Mutating an antibody Fv against a VbhA domain protein

The target, an antitoxin VbhA domain-containing protein from Actinomycetes: MAETLDLDKRWPELFAQLDQAQHRAVMQALAASWHEGVQHTREDVENLTDYVRGAIDKDEYRRRAHAAARRGTA

The starting Fv: VH: QVQLVQSGAEVKKPGASVKVSCKAFGYTFDDYEYHWVRQAPGQGLEWVGWIHRPSGFRNYAQKFQGRVTMTRDTSISTAYMELSRLRSDDTAVYYCARYYSFSEYEIIWGQGTMVTVSS VL: DIQMTQSPSSVSASVGDRVTIACRASESVGNALNWYQQRPGKAPQLLIYAAKSLQSGVPSRFSGSGSGTDFTLTINSLQPEDFATYYCQQDLILSNTFGGGTKLEIK

Predicted starting complex, target first:
Amino acid sequence: MAETLDLDKRWPELFAQLDQAQHRAVMQALAASWHEGVQHTREDVENLTDYVRGAIDKDEYRRRAHAAARRGTA
Amino acid sequence: QVQLVQSGAEVKKPGASVKVSCKAFGYTFDDYEYHWVRQAPGQGLEWVGWIHRPSGFRNYAQKFQGRVTMTRDTSISTAYMELSRLRSDDTAVYYCARYYSFSEYEIIWGQGTMVTVSS
Amino acid sequence: DIQMTQSPSSVSASVGDRVTIACRASESVGNALNWYQQRPGKAPQLLIYAAKSLQSGVPSRFSGSGSGTDFTLTINSLQPEDFATYYCQQDLILSNTFGGGTKLEIK
């Protein structure tokens, strides 16, 4: 049985408004990072799913990702 | 002043791996997206993948999934692309590119690295 | 991956002509569409970002239009330096794809 990343089962509410293609695209990006040892927070996943469903635009996504990364150094 | 300098040309045999480096000068390395784009001789541009430094997200074009790894070493302001199980059709110039940060729409390209795969 | 179909693959034109180049995405990319110019042996240079926004230093004879799936690059009054290859690229956060390119040649 192949190991799978299951963040869509951990936080199903974040994926609930995504269509099948959007869901798959988000999981692909998460899997690529997970392979490199990145452990995404709920905030990371929420920012990405909010962008993909159109709740925030590309510039706002980048702003939030920058802010989250800078908070993580304390 | 702002530039990306890539490692030199490589000649590889099929089945080998190659790791191309891309060193940043004149700016804060951590604030940007880094993309890798290749171009086979006489062919068009092909996106290989990217690493989004602030979030740590990475994604690769479907055809490279499982063969490519993109990393960075912030201490020396360097991005890397490693491509494994090389085939002759991987022969190309490989560019790194610094894409936008949160409010900038300037793209800076490296000079390109020729990777030749031949038996 | 989103497929980007670019047409024509080549076009011959004269200095002073108006040229249009089309790019179609297999699914909506909103306004996340860039246009690049590439000369032989050189890295690509950004012309247009966000479908319609002219990059700093790019002449106003270049313009972009479209949104969603259908996009056009227009070059008004071609100059000798405009003979090059042009690429569109979708640049959504999750992935990128280039079009196949359009080679613009002098007639």
């Amino acid at each position: 049985m192949a190991e799978t990343l299951d963040l869509d089962k951990r936080w199903p509410e974040l994926f609930a408004q995504l269509d099948q293609a959007q869901h798959r695209a988000v999981m692909q990006a998460l899997a690529a990072s997970w392979h490199e040892g990145v452990q995404h927070t709920r905030e990371d996943v929420e920012n990405l799913t909010d962008y993909v469903r159109g709740a925030i635009d590309k510039d706002e996504y980048r702003r939030r990702a920058h802010a989250a990364a800078r908070r993580g150094t304390a | 002043q702002v530039q990306l300098v890539q490692s030199g040309a490589e000649v590889k045999k099929p089945g080998a791996s190659v790791k191309v480096s891309c060193k940043a000068f004149g700016y804060t390395f951590d604030d940007y997206e880094y993309h890798w784009v290749r171009q086979a001789p006489g062919q068009g541009l092909e996106w290989v993948g990217w690493i989004h430094r602030p979030s740590g997200f990475r994604n690769y074009a479907q055809k490279f999934q499982g063969r490519v790894t993109m990393t960075r070493d912030t201490s020396i302001s360097t991005a890397y692309m490693e491509l494994s199980r090389l085939r002759s059709d991987d022969t190309a110039v490989y560019y790194c590119a610094r894409y936008y940060s949160f409010s900038e729409y300037e793209i800076i390209w490296g000079q390109g690295t020729m990777v030749t795969v031949s038996s | 991956d989103i497929q980007m179909t670019q047409s024509p693959s080549s076009v011959s034109a004269s200095v002073g002509d108006r040229v249009t180049i089309a790019c179609r995405a297999s699914e909506s990319v909103g306004n996340a569409l860039n246009w690049y110019q590439q000369r032989p042996g050189k890295a690509p240079q950004l012309l247009i970002y966000a479908a319609k926004s002219l990059q700093s230093g790019v002449p106003s004879r270049f313009s972009g239009s479209g949104s969603g799936t259908d996009f056009t690059l227009t070059i008004n009054s071609l100059q000798p330096e405009d003979f090059a290859t042009y690429y569109c690229q979708q640049d959504l956060i999750l992935s990128n794809t280039f079009g196949g390119g359009t080679k613009l040649e002098i007639k």

The site is mostly helical. VH Phe57 and VL Leu94 meet a largely hydrophobic surface around target Leu48, while other loop residues face the target's charged Lys58, Asp59 and Arg62. Binder residues are marked VH or VL, unmarked residues are the target's, and numbering is sequential along each chain. All structures and binding effects here are computed, and only experiments could confirm them.

Q: VH Pro54 rests on His66, and VH Tyr105 hydrogen-bonds to Asp59. What does VH p.Pro54Ser/p.Tyr105Lys do?

A: It gives a predicted gain and becomes the parent. The serine grazes Ala69, and the lysine forms a salt bridge with Asp59. Charge pairing may help, though neither mutation is tested alone.

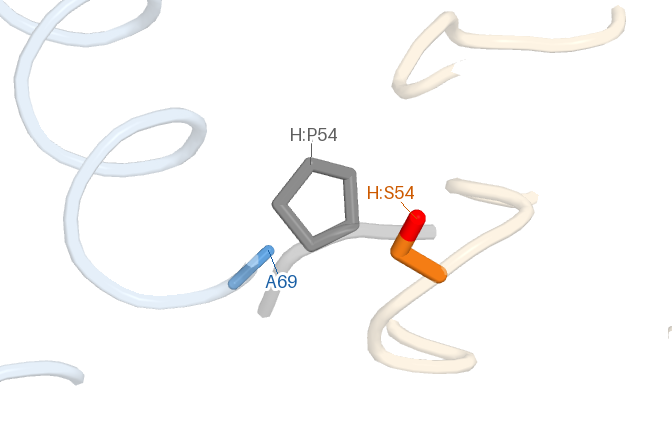
VH p.Pro54Ser near Ala69, with the parent overlaid on the new pose (old side chain gray, new orange, target blue). These views use one predicted model apiece and draw its polar contacts as dashes; a bond that most other predictions lack is treated as absent in the text.

Q: VH Phe57 contacts Ala29 and Leu48; VH Phe102 covers Asp59, Arg62, Arg63 and His66; VL Ile93 meets Tyr51, Lys58, Tyr61 and Arg62; VL Asn96 has no steady partner. How does VH p.Phe57Met/p.Phe102Ala with VL p.Ile93Asn/p.Asn96Tyr fare?

A: This variant scores above the parent and replaces it. The pose shifts: VH Met57 lies against Leu30, His40 and Leu48, VH Ala102 makes a backbone hydrogen bond to Asp59, VL Asn93 meets Gln22 and Ala25, and VL Tyr96 hydrogen-bonds to Lys58. Flexible methionine may suit the hydrophobic patch, but the credit cannot be divided.

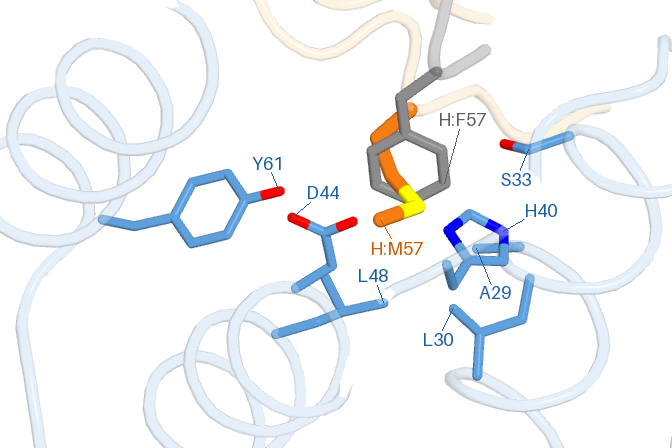
VH p.Phe57Met among Leu30, His40 and Leu48.

Q: VH Arg58 lies along Ala32, Ser33 and Glu36, its backbone bonded to Ser33. What follows from VH p.Arg58Tyr?

A: A large predicted loss follows, and the complex cannot be placed reliably. A flexible cation probably suits the neighborhood of Glu36 better than a neutral ring.

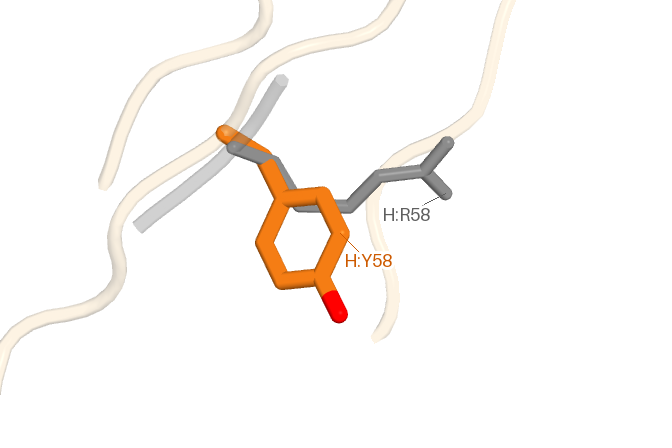
VH p.Arg58Tyr, with the parent overlaid on the new pose.

Q: VH Glu33 pairs with Lys58, and VH Ser55 brushes Tyr61 and Ala65. What about VH p.Glu33Val/p.Ser55Arg?

A: The variant scores far below the parent, with no dependable binding mode. Valine cannot keep the salt bridge, a plausible cost that this pair does not isolate.

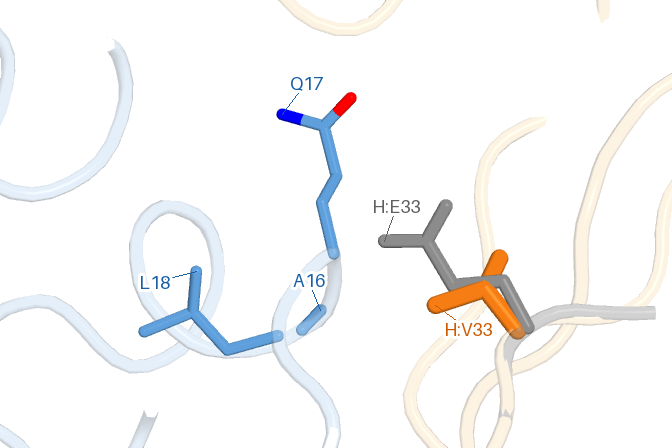
VH p.Glu33Val with Ala16, Gln17 and Leu18, the parent overlaid on the new pose.

Q: VH Tyr32 leans on Arg62, while VH Gly56 skims Ser33, VH Tyr99 skims Lys58 and Arg62, and VH Ser103 grazes Asp59. How does VH p.Tyr32Val/p.Gly56Leu/p.Tyr99His/p.Ser103Asn compare?

A: It is predicted to impair binding. The leucine reaches Val38 and the histidine hydrogen-bonds to Arg62, but VH Glu33 trades Lys58 for Arg62, which may offset those additions.

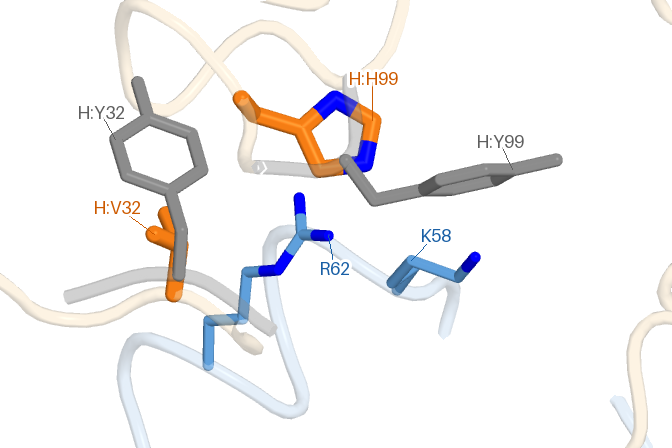
VH p.Tyr32Val/p.Tyr99His beside Lys58 and Arg62.

Q: VL Leu92 makes no lasting target contact. What is the effect of VL p.Leu92Tyr?

A: The result is a predicted loss. The tyrosine hydrogen-bonds to Gln22 and salt bridges appear elsewhere, while VH Asp31 stops resting against His66. These contacts do not clearly explain the result.

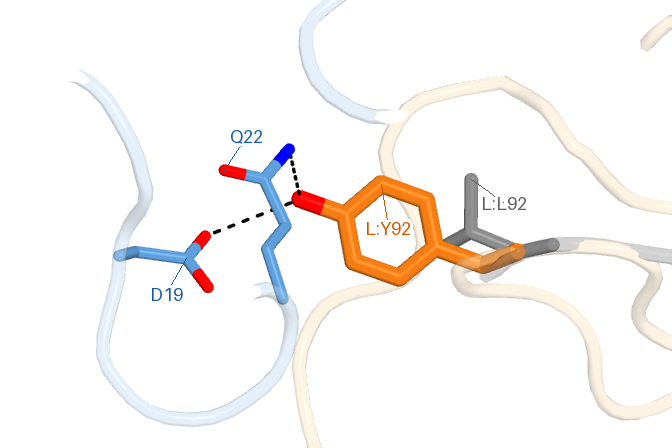
VL p.Leu92Tyr near Asp19 and Gln22.

Q: VH Arg53 also lacks a steady target partner. What does VH p.Arg53Ala do?

A: It is predicted to improve binding and is carried forward. The alanine has no steady contact either, but VH Ser54 now meets Ala65, VH Ser55 hydrogen-bonds to Tyr61, and the VH Gly56 backbone bonds to Ser33. Removing a long side chain probably lets the loop settle.

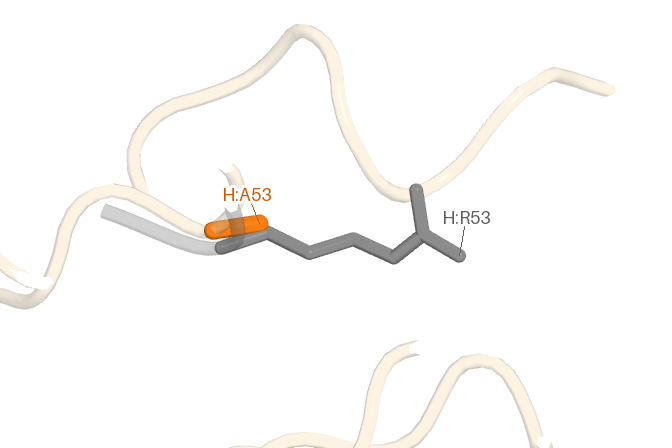
VH p.Arg53Ala, with no target residue near enough to draw.

Q: VH Met57 contacts Leu30, His40 and Leu48; VH Ser103 hydrogen-bonds to Asp59 and Arg62; VH Glu104 pairs with Arg62; VL Asn93 meets Gln22 and Ala25. What comes of VH p.Met57Phe/p.Ser103Lys/p.Glu104Asp with VL p.Asn93Gly?

A: The combination scores below the parent. The glycine backbone bonds to Tyr51, but the phenylalanine sits against Val38, His40 and Asp44, off the leucines, and VH Lys103 and VH Asp104 disengage. Either the hydrophobic or the polar losses could be responsible.

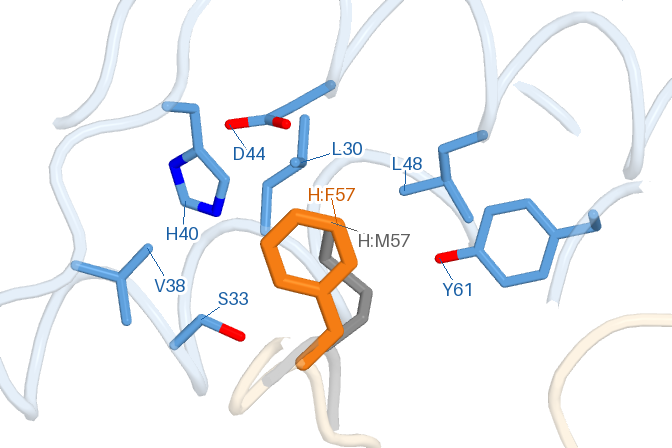
VH p.Met57Phe among Leu30, Val38, His40, Asp44 and Leu48.

Q: With VH Met57 against Leu30, His40 and Leu48, how does VH p.Met57Trp fare alone?

A: It is predicted to diminish binding sharply, and no trustworthy pose emerges. The rigid indole is probably too large for this patch.

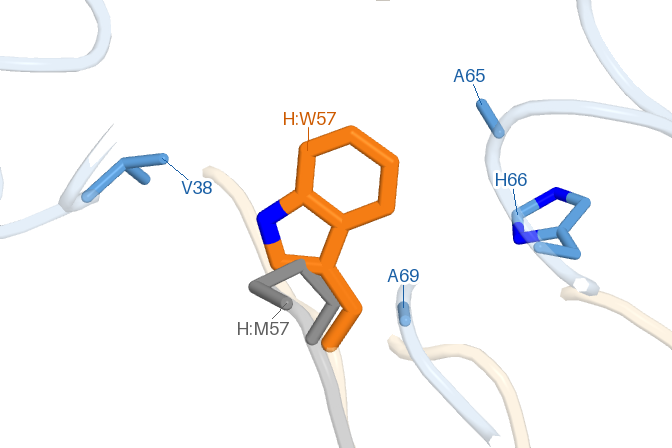
VH p.Met57Trp with Val38, Ala65, His66 and Ala69, the parent overlaid on the new pose.

Q: VH Asp31 contacts Arg62 and His66, VH Ser54 meets Ala65, VH Ser101 touches Lys58 and hydrogen-bonds to Asp59, and VL Asn93 meets Gln22 and Ala25. What about VH p.Asp31Glu/p.Ser54His/p.Ser101Arg with VL p.Asn93Trp?

A: This is a large predicted loss. The tryptophan spreads over Ala21, Gln22, Ala25 and Val52, yet VH positions 31 and 101 lose their hydrogen bonds, and VH Glu33 leaves Lys58. Extra packing apparently cannot make up for disturbed polar contacts.

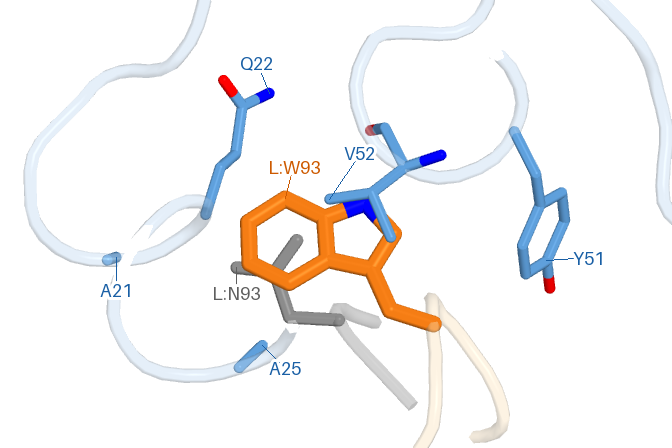
VL p.Asn93Trp beside Ala21, Gln22, Ala25, Tyr51 and Val52.

Q: VL Tyr96 hydrogen-bonds to Lys58. What happens with VL p.Tyr96Asp?

A: The mutation is predicted to impair binding. Despite its complementary charge, aspartate finds no steady partner, probably because it is too short to reach Lys58.

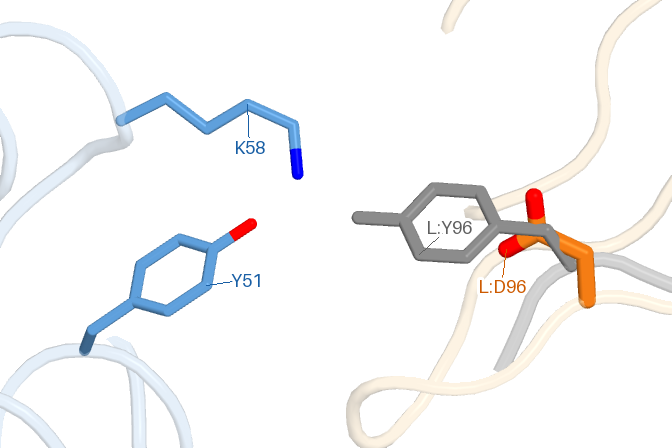
VL p.Tyr96Asp near Tyr51 and Lys58.

Q: VH Asn59 hydrogen-bonds to Gln28 and sits against Ala29. How does VH p.Asn59Trp compare?

A: It scores far below the parent, and its placement is uncertain. Tryptophan likely crowds a helix face that accommodates a small amide.

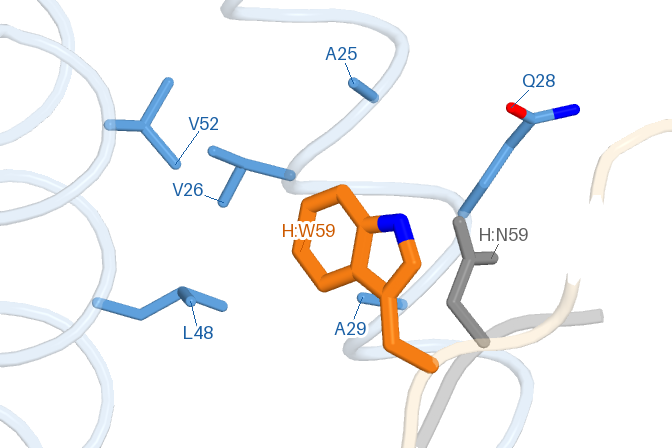
VH p.Asn59Trp near Ala25, Gln28 and Ala29.

Q: VH His52 rests on Tyr61, VH Ser101 and VH Ser103 hydrogen-bond to Asp59, and VH Glu106 has no stable target contact. What does VH p.His52Ile/p.Ser101Asn/p.Ser103Asp/p.Glu106Arg bring?

A: It brings a predicted loss. The isoleucine keeps Tyr61, but the serines' hydrogen bonds vanish, as does the bridge from VH Glu33 to Lys58. Asp59 may also repel the new aspartate, though no cause is isolated.

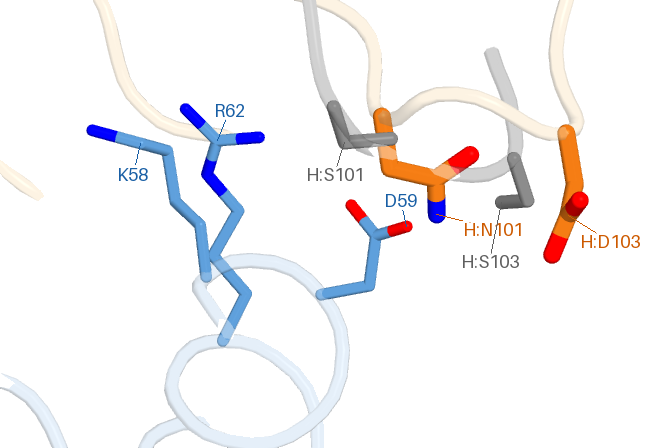
VH p.Ser101Asn/p.Ser103Asp near Lys58, Asp59 and Arg62.

Q: VH Ser55 bonds to Tyr61 and the VH Gly56 backbone to Ser33; VH Arg58 lines Ala32, Ser33 and Glu36; VL Asn93 meets Gln22 and Ala25. What follows from VH p.Ser55Met/p.Gly56Ala/p.Arg58Tyr with VL p.Asn93Pro?

A: The set is predicted to diminish binding greatly and yields no reliable pose. VH p.Arg58Tyr, damaging alone in an earlier parent, may be explanation enough.

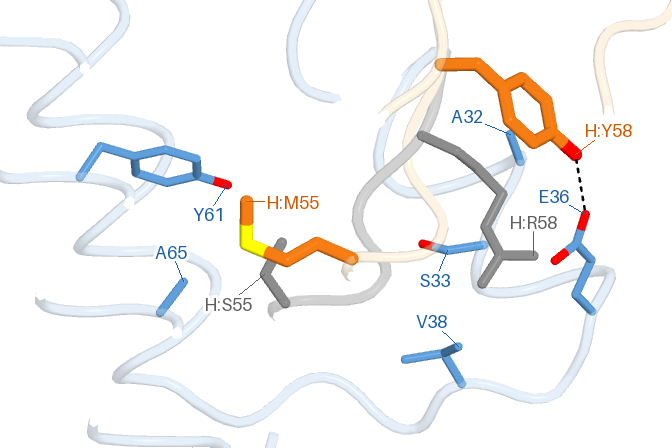
VH p.Ser55Met/p.Arg58Tyr with Ala32, Ser33, Glu36 and Tyr61.

Q: VH Ser55 hydrogen-bonds to Tyr61. What does VH p.Ser55Arg do alone?

A: It is predicted to boost binding, and the variant becomes the parent. Arginine forms a salt bridge with Asp44 and lies along Ala65, Ala68 and Ala69, plausibly outweighing the lost bond. This casts suspicion on VH p.Glu33Val in the earlier pair, although the parent differs.

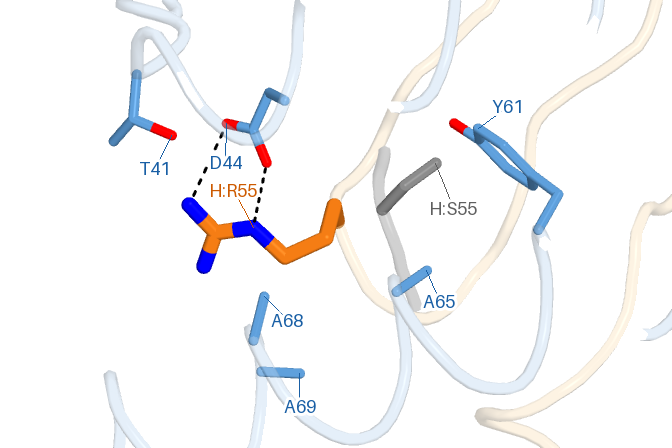
VH p.Ser55Arg among Asp44, Tyr61, Ala65, Ala68 and Ala69.

Q: VH Tyr32 touches Arg62, VH Ser54 meets Ala65, VH Arg55 spans Asp44 and those alanines, and VL Asn93 meets Gln22. How does VH p.Tyr32Trp/p.Ser54Val/p.Arg55Lys with VL p.Asn93Gln fare?

A: The predicted loss is large. Lysine keeps the Asp44 bridge but misses Ala68, the tryptophan and glutamine only brush their partners, and VH Ser103 loses its bond to Arg62. Several small disruptions may add up.

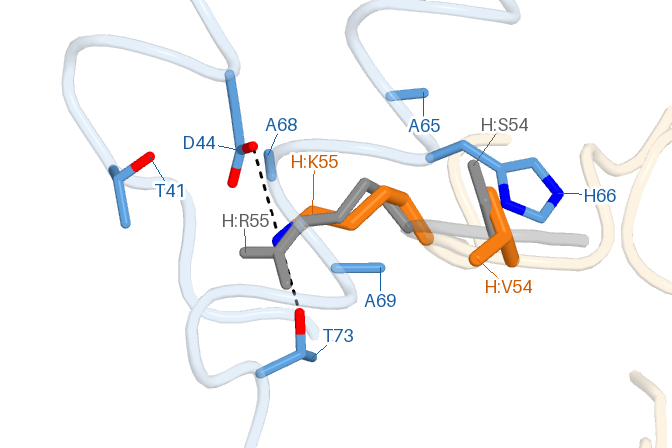
VH p.Ser54Val/p.Arg55Lys near Asp44, Ala65, His66 and Ala69.

The best design scores far above the start in predicted binding. It carries VH p.Arg53Ala/p.Pro54Ser/p.Ser55Arg/p.Phe57Met/p.Phe102Ala/p.Tyr105Lys and VL p.Ile93Asn/p.Asn96Tyr.

Its sequence: VH: QVQLVQSGAEVKKPGASVKVSCKAFGYTFDDYEYHWVRQAPGQGLEWVGWIHASRGMRNYAQKFQGRVTMTRDTSISTAYMELSRLRSDDTAVYYCARYYSASEKEIIWGQGTMVTVSS VL: DIQMTQSPSSVSASVGDRVTIACRASESVGNALNWYQQRPGKAPQLLIYAAKSLQSGVPSRFSGSGSGTDFTLTINSLQPEDFATYYCQQDLNLSYTFGGGTKLEIK

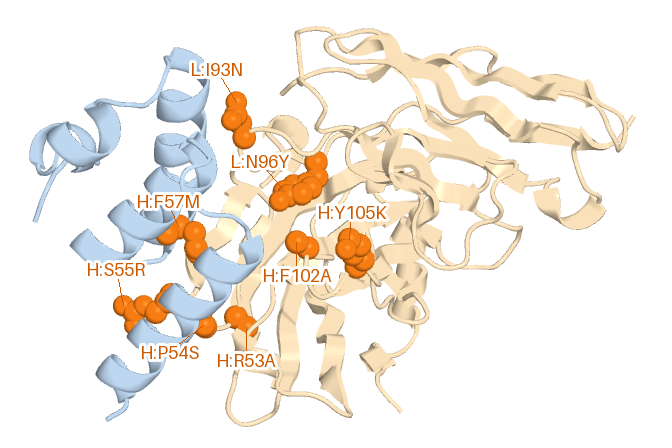
The final complex, target pale blue and binder pale orange, with side chains that differ from the start as orange spheres.

Against this target, the predictions favor a closely fitted second VH loop: alanine at VH 53, arginine at VH 55 reaching Asp44, flexible methionine at VH 57 against Leu30 and Leu48, arginine at VH 58 beside Glu36, and a small amide at VH 59 for Gln28. VL Leu94, never varied, supplies further hydrophobic contact. On the charged helix, they favor VH Glu33 and VL Tyr96 holding Lys58, with serines at VH 101 and 103 and glutamate at VH 104 engaging Asp59 and Arg62, although the VH evidence here comes from combined mutations. They disfavor tryptophan at VH 57 or 59, tyrosine at VH 58 or VL 92, a short acid at VL 96, and added packing that comes at the expense of the polar network.